The target is the UPF0250 protein HKO88_09215 from a Xanthomonadales bacterium, or possibly one domain of it: MASVNPPKNTQNEQETLFEFPCKFPVKAMGRDEKSLEALVTGIVLRHAELWMDEPVTTIPSSSGTYLSVTVTIEATSKPQLDRIYQDLTDCEQVLIAL

The starting binder is a nanobody (VHH): QVQLVESGGGLVQAGGSLRLSCAASGSTFGVLIEGWYRQAPGKQRELVATIAIGGKTEYADSVKGRFTISRDNAKNTVYLQMNSLKPEDTAVYYCRHLKWEGGRLIDYWGQGTQVTVSS

Modelled complex:
């Protein structure tokens, strides 16, 4: 890994998408269990800090079986985001990371 | 709006197989999780299987190894392959979509299809 690293030698894409640091709402969804919020929060904050101390928020599904957890972070690079999303995807309790 | 229509139910002998289909029409933009639930007479509706937009699946313990959920994205159709059916699988099976819509997680349900497993 090394390898999804920093901007590479072909960093000709100084595209309009390079806007770090930025406010980034990381969303993860899974079963509506009390552990889900803590798991998602722990994963995300292992790699990032909250944006302006915004609280972690949750939205249950209308039937109450699923929960969406949003952790809004200060995103500092694409590799940081990639690491967050990989860890969320590896978490069994996380069905969707957006 | 999403409209869900289940098909493929019926009467089958124990040990047999059925394949349920759930066809979705209307806008499926924002659908995140699709699944099957079932309700036997006098019992609460229970989860059978789900498949998330990223491909992760979940199964109730009672159906693991016997049922398989899958999705055909081109047809906006979710399938439940049910093998080794048992009388306790007898129930009305409902298709469910969980959709992100207007800042909320909204459930859509189909009308249900009856599965009856004779001993």
């Amino acid at each position: 890994m090394a390898s999804v690293n920093p901007p590479k030698n072909t960093q000709n894409e100084q595209e309009t998408l390079f806007e770090f640091p930025c406010k980034f709402p990381v969303k993860a969804m899974g079963r509506d269990e009390k552990s889900l919020e803590a798991l998602v929060t722990g994963i995300v904050l292992r790699h990032a800090e909250l944006w302006m101390d915004e609280p972690v928020t949750t939205i249950p599904s209308s039937s109450g079986t699923y929960l969406s957890v949003t952790v809004t972070i200060e995103a500092t690079s694409k590799p940081q985001l990639d690491r967050i999303y990989q860890d969320l995807t590896d978490c069994e309790q996380v069905l969707i990371a957006l | 709006q999403v409209q869900l229509v289940e098909s493929g139910g019926g009467l089958v002998q124990a040990g047999g197989s059925l394949r349920l289909s759930c066809a979705a029409s209307g806008s499926t933009f924002g659908v995140l999780i699709e699944g099957w639930y079932r309700q036997a007479p006098g019992k609460q509706r229970e989860l059978v299987a789900t498949i998330a937009i990223g491909g992760k699946t979940e199964y109730a313990d009672s159906v693991k190894g016997r049922f398989t959920i899958s999705r055909d994205n081109a047809k906006n159709t979710v399938y439940l392959q049910m093998n080794s059916l048992k009388p306790e699988d007898t129930a009305v099976y409902y298709c469910r979509h969980l959709k992100w819509e207007g800042g909320r997680l909204i459930d859509y349900w189909g009308q249900g299809t009856q599965v009856t497993v004779s001993s």

The site considered spans the target's strand residues Met29, Arg31, Ile59, Pro60, Tyr66, Ser68, Leu95, Ile96 and Leu98, loop residues Ser61, Ser62, Ser63, Thr65, Cys91 and Val94, and helical Leu88 and Thr89. Numbering is sequential along each chain and follows no antibody scheme.

Nothing here is measured in the laboratory: structures are computed, and each effect is judged from the predicted interface. All substitutions are in the nanobody, and each candidate is compared with the parent sequence, the best design up to that point. The first parent is the starting nanobody, which cannot be placed on the target with confidence.

## Candidate 1

The predicted effect of p.Leu105Asp, in CDR3, is negative. A hydrophobic side chain gives way to a charged one, but neither version has a reliable pose, so contacts cannot explain the result.

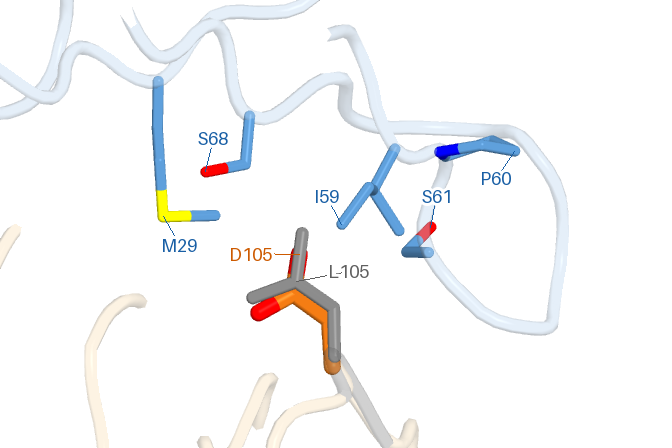
Close-up of p.Leu105Asp with target Met29, Ile59, Pro60, Ser61 and Ser68, showing the old side chain in gray, the new one in orange and target residues in blue. Only one of the repeated predictions is pictured each time, with dashes for its possible hydrogen bonds; the text follows the consensus of the predictions, so the two can differ.

## Candidate 2

For p.Leu98Val, also in CDR3, the predicted effect is negative. Valine is shorter than leucine and branches nearer the backbone. The placement stays uncertain, and Leu98 is retained.

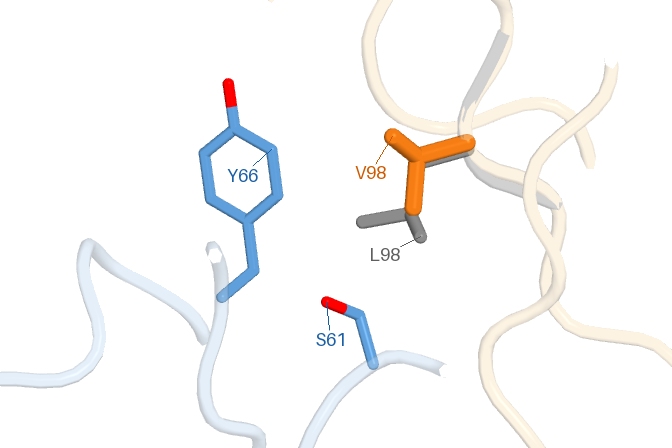
The p.Leu98Val substitution with target Ser61 and Tyr66.

## Candidate 3

In CDR1, p.Ile33Ala has a negative predicted effect. Most of a hydrophobic side chain is removed, although without a trustworthy complex the cost cannot be traced to any contact.

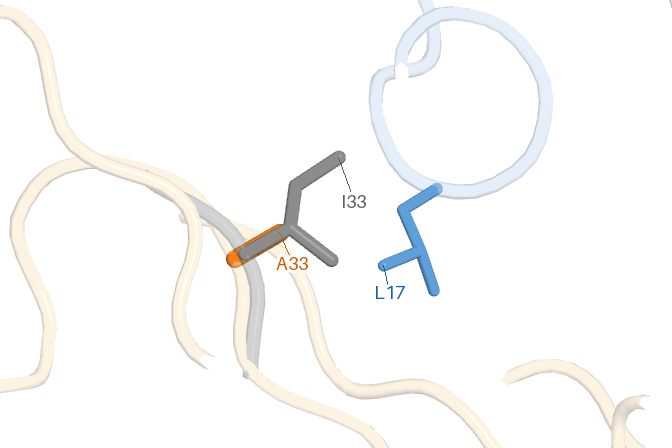
The p.Ile33Ala substitution with target Leu17, the old binder overlaid on the new pose.

## Candidate 4

With p.Ala52Gly in CDR2, the prediction is negative. Glycine lacks the methyl group and allows more backbone freedom, but the pose is too uncertain to tell whether either matters.

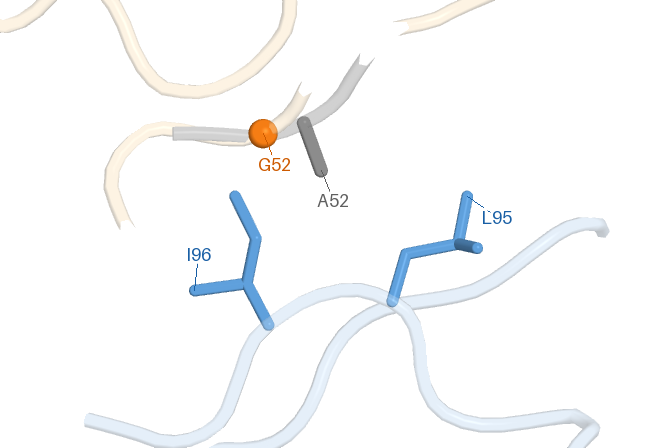
The p.Ala52Gly substitution with target Leu95 and Ile96.

## Candidate 5

The combination p.Leu32Met/p.Leu98Ala/p.Leu105Trp has a negative predicted effect. These changes reshape hydrophobic side chains in CDR1 and CDR3 without producing a dependable pose, and their contributions cannot be separated. The starting sequence remains the parent.

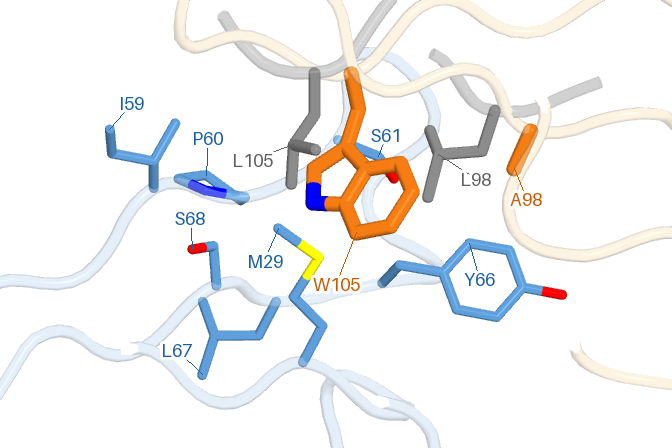
The p.Leu98Ala and p.Leu105Trp substitutions with target Met29, Ile59, Pro60, Ser61, Tyr66 and Ser68.

## Candidate 6

For p.Glu58Asp/p.Arg96Tyr/p.Arg104Leu, the predicted effect is large and positive, and this becomes the parent sequence. A defined pose emerges, with Asp58 in CDR2 resting against target Leu95 and Tyr96 in CDR3 against target Tyr66. Leu104, also in CDR3, has no consistent partner. Removing two positive charges from CDR3 may ease its approach to a largely uncharged surface, but this candidate alone cannot apportion credit.

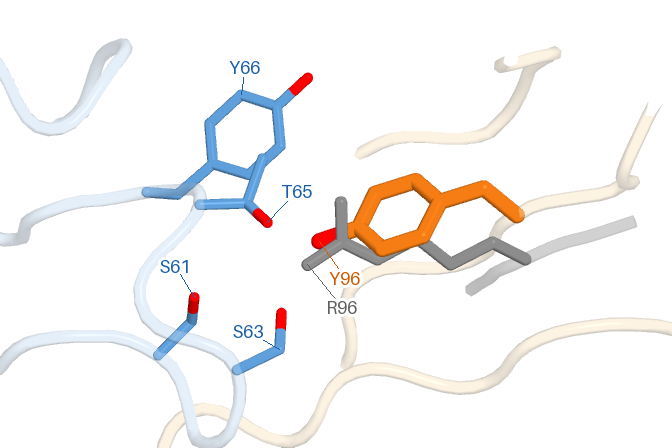
The p.Arg96Tyr substitution with target Ser61, Ser63, Thr65 and Tyr66.

## Candidate 7

The CDR3 substitution p.Asp107Tyr has a strongly negative predicted effect. In the parent, Asp107 hydrogen-bonds to the side chains of target Ser61, Ser62 and Ser63 and to the backbone of the last two. A compact carboxylate suits this cluster of hydroxyl and amide donors. A bulky ring probably cannot reproduce the network, and the pose becomes unreliable.

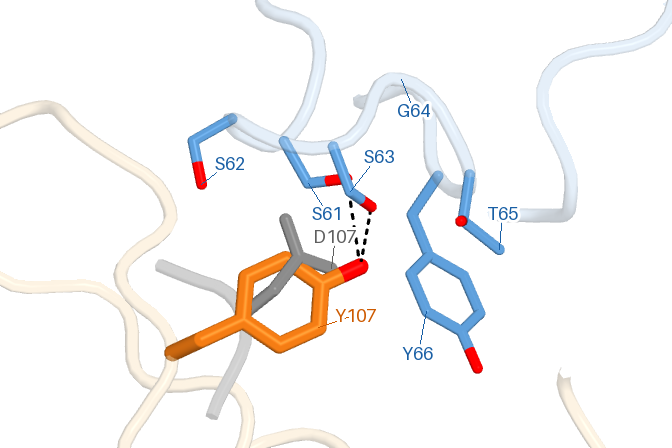
The p.Asp107Tyr substitution with target Ser61 to Tyr66.

## Candidate 8

In CDR1, p.Leu32Ile gives a negative predicted effect. Both isomers contact target Met29 and Ile96. Elsewhere, framework Tyr37 leaves target Tyr66 and trades its packing against target Thr65 for a hydrogen bond. The binder's Thr50 gains a hydrogen bond to target Tyr66, and its Ala52 meets target Leu95. Altered branching may shift the fit, but these mixed changes give no clear cause.

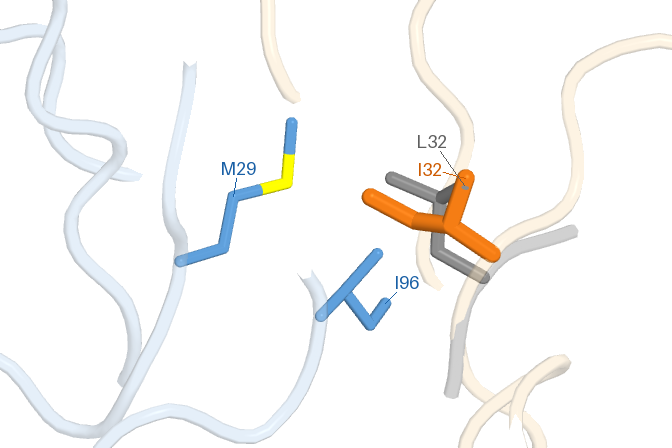
The p.Leu32Ile substitution with target Met29 and Ile96.

## Candidate 9

The predicted effect of the CDR3 reversion p.Tyr96Arg is large and negative. The ring that lay against target Tyr66 is gone, and the nanobody no longer docks convincingly. Asp58 and Leu104 are therefore insufficient with arginine restored. Either the aromatic contact matters or a long, positively charged side chain is poorly tolerated here.

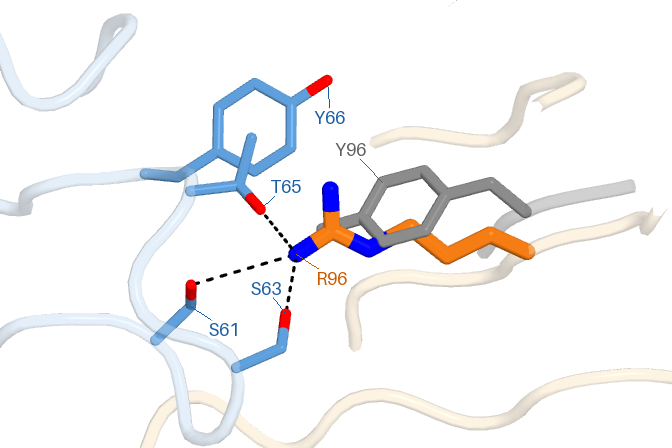
The p.Tyr96Arg substitution with target Ser61, Ser63, Thr65 and Tyr66.

## Candidate 10

Together, p.Ile33Thr/p.Leu98Trp/p.Gly103His have a strongly negative predicted effect. In the parent, Ile33 of CDR1 lies against target Tyr66 and Ile96, while in CDR3 Leu98 also meets target Tyr66 and Gly103 grazes target Ile59. The candidate loses its defined pose. Added polarity at 33 or bulk at 98 could disturb the packing around that tyrosine, though no single substitution can be blamed.

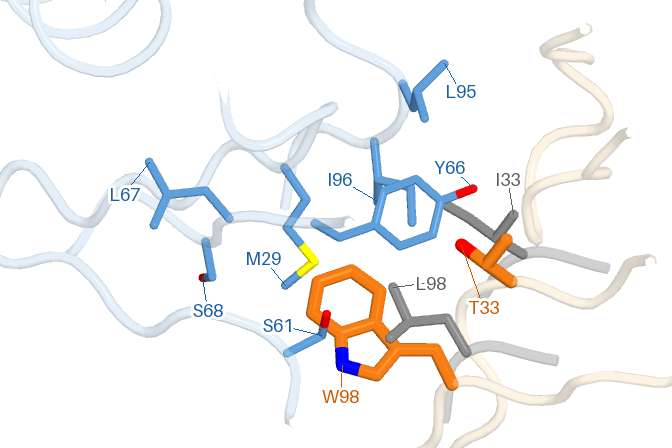
The p.Ile33Thr and p.Leu98Trp substitutions with target Met29, Ser61, Tyr66, Leu95 and Ile96.

## Candidate 11

For p.Thr50Gly in CDR2, the predicted effect is positive, and the candidate becomes the parent sequence. Position 50 only brushes target Tyr66, before and after. Framework Tyr37 leaves that tyrosine and hydrogen-bonds to target Thr65, which framework Leu47 now also contacts. The binder's Ala52 reaches target Leu95, while its Asp107 loses the bond to target Ser61. Removing the side chain may give the surfaces room to settle.

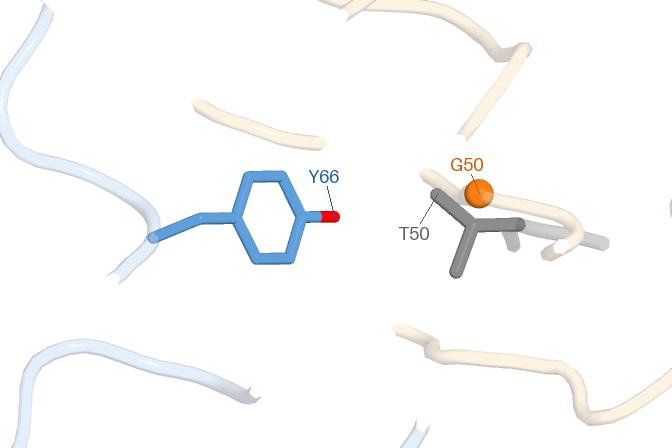
The p.Thr50Gly substitution with target Tyr66.

## Candidate 12

A large negative effect is predicted for p.Leu32Asn in CDR1. Leucine sits against target Met29 and Ile96, whereas asparagine hardly reaches them, and a polar amide is probably a poor partner for this hydrophobic pair. The binder's Leu47 also loses target Thr65, and its Asp107 loses a bond to the backbone of target Ser62. New contacts from binder Ile53 and Trp100 do not compensate.

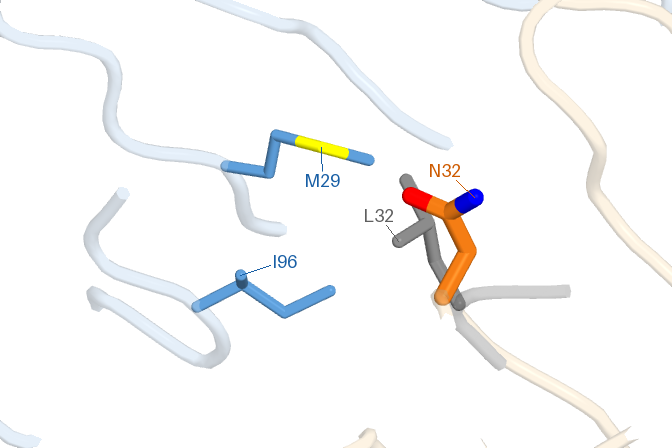
The p.Leu32Asn substitution with target Met29 and Ile96.

## Candidate 13

The predicted effect of p.Gly103Ser, in CDR3, is essentially neutral. Either residue makes only glancing contact with target Ile59, while the binder's Trp100 shifts from target Met29 to Ile59 and Ser68. This peripheral position appears to tolerate a small side chain without benefit, and the parent keeps glycine.

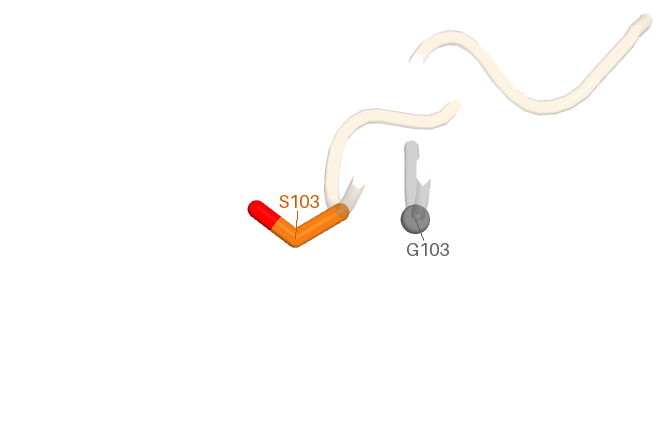
The p.Gly103Ser substitution, with no target residue near enough to be drawn.

## Candidate 14

In CDR2, the reversion p.Asp58Glu has a negative predicted effect. In the current parent, Asp58 forms a salt bridge with target Arg31, hydrogen-bonds to target Tyr66 and lies against target Leu95. Glutamate keeps the polar interactions but loses the leucine contact, and framework Leu47 parts from target Thr65. Since the charge is unchanged, the shorter side chain seems to give the closer fit.

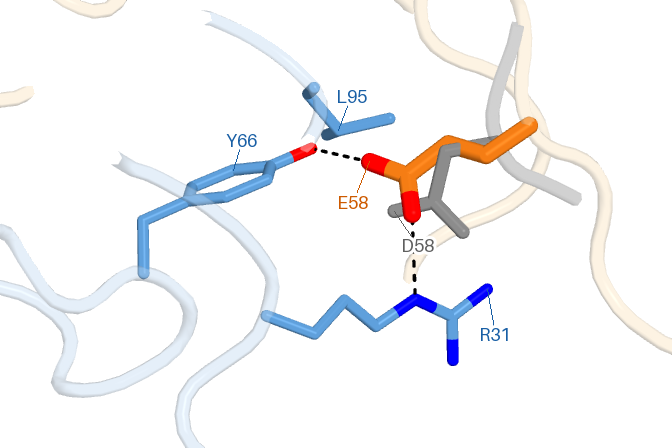
The p.Asp58Glu substitution with target Arg31, Tyr66 and Leu95.

## Candidate 15

For p.Lys56Ile, also in CDR2, the prediction is negative. Lysine lies along target Leu95 and hydrogen-bonds to the backbone of target Thr89, Cys91 and Val94. Isoleucine keeps the nonpolar contact but has no ammonium group to offer those carbonyls, which probably explains the decline. The binder's Leu32 also loses target Ile96, while its Trp100 gains target Ile59.

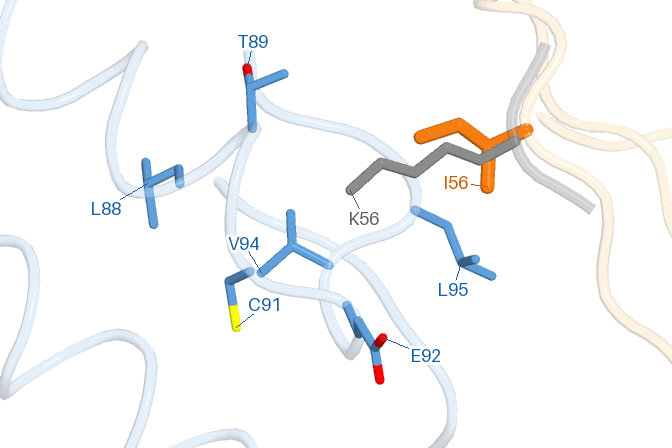
The p.Lys56Ile substitution with target Leu88, Thr89, Cys91, Glu92, Val94 and Leu95.

## Candidate 16

The CDR3 substitution p.Tyr96Asn has a positive predicted effect and is carried forward. The contact with target Tyr66 disappears, and asparagine finds no steady replacement. The binder's Leu98 gains target Ser61 and its Trp100 gains target Ile59, while its Leu32 loses target Ile96. The aromatic contact is thus dispensable. Arginine's earlier cost more likely reflects its charge or length, and a smaller neutral residue may let CDR3 sit better.

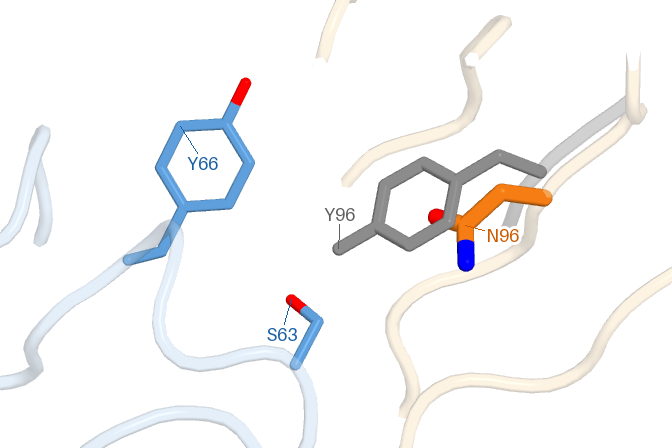
The p.Tyr96Asn substitution with target Ser63 and Tyr66.

## The resulting design

Candidate 16 is the best design overall, with a confidently predicted interface and a large computed improvement over the start. It carries p.Thr50Gly/p.Glu58Asp/p.Arg96Asn/p.Arg104Leu, the last of which is never examined alone.

Its sequence is: QVQLVESGGGLVQAGGSLRLSCAASGSTFGVLIEGWYRQAPGKQRELVAGIAIGGKTDYADSVKGRFTISRDNAKNTVYLQMNSLKPEDTAVYYCNHLKWEGGLLIDYWGQGTQVTVSS

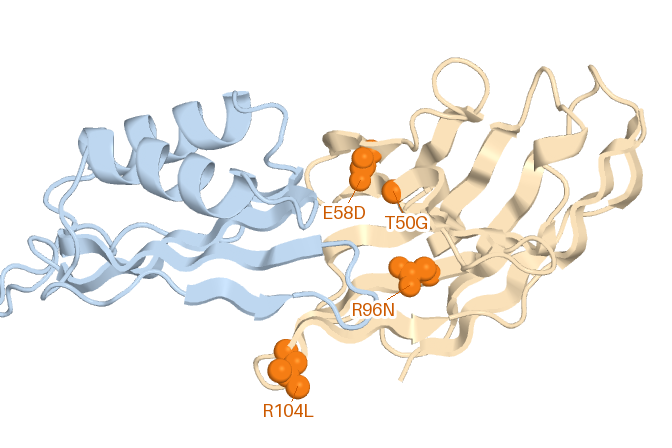
The whole final complex, with the target in pale blue, the binder in pale orange and side chains that differ from the start as orange spheres.

## What the predictions favor

The predictions favor a hydrophobic patch surrounded by well-matched polar groups. At binder position 32, leucine against target Met29 does better than isoleucine and far better than asparagine. The binder's Ile33 and Leu98 contact target Tyr66, its Ala52 meets target Leu95 and Ile96, and its Leu105 and Trp100 cover the region around target Ile59. The evidence for these five is weaker, since they are changed only in combination, without a reliable pose, or not at all.

The favored polar anchors are Asp107 for the target's serine loop, the short acid Asp58 for target Arg31 and Tyr66, and Lys56 for the backbone of target Thr89, Cys91 and Val94. The framework contributes too, with Tyr37 and Leu47 at target Thr65 and Trp109 at target Ser63.

Smaller residues are preferred at two binder positions, glycine at 50 and neutral asparagine at 96, although neither makes a firm contact itself. Position 103 accepts glycine or serine. The predictions most strongly disfavor arginine at 96, a bulky aromatic at 107 and a polar amide at 32, and they also argue against lengthening the acid at 58 or replacing the lysine at 56 with a purely hydrophobic side chain.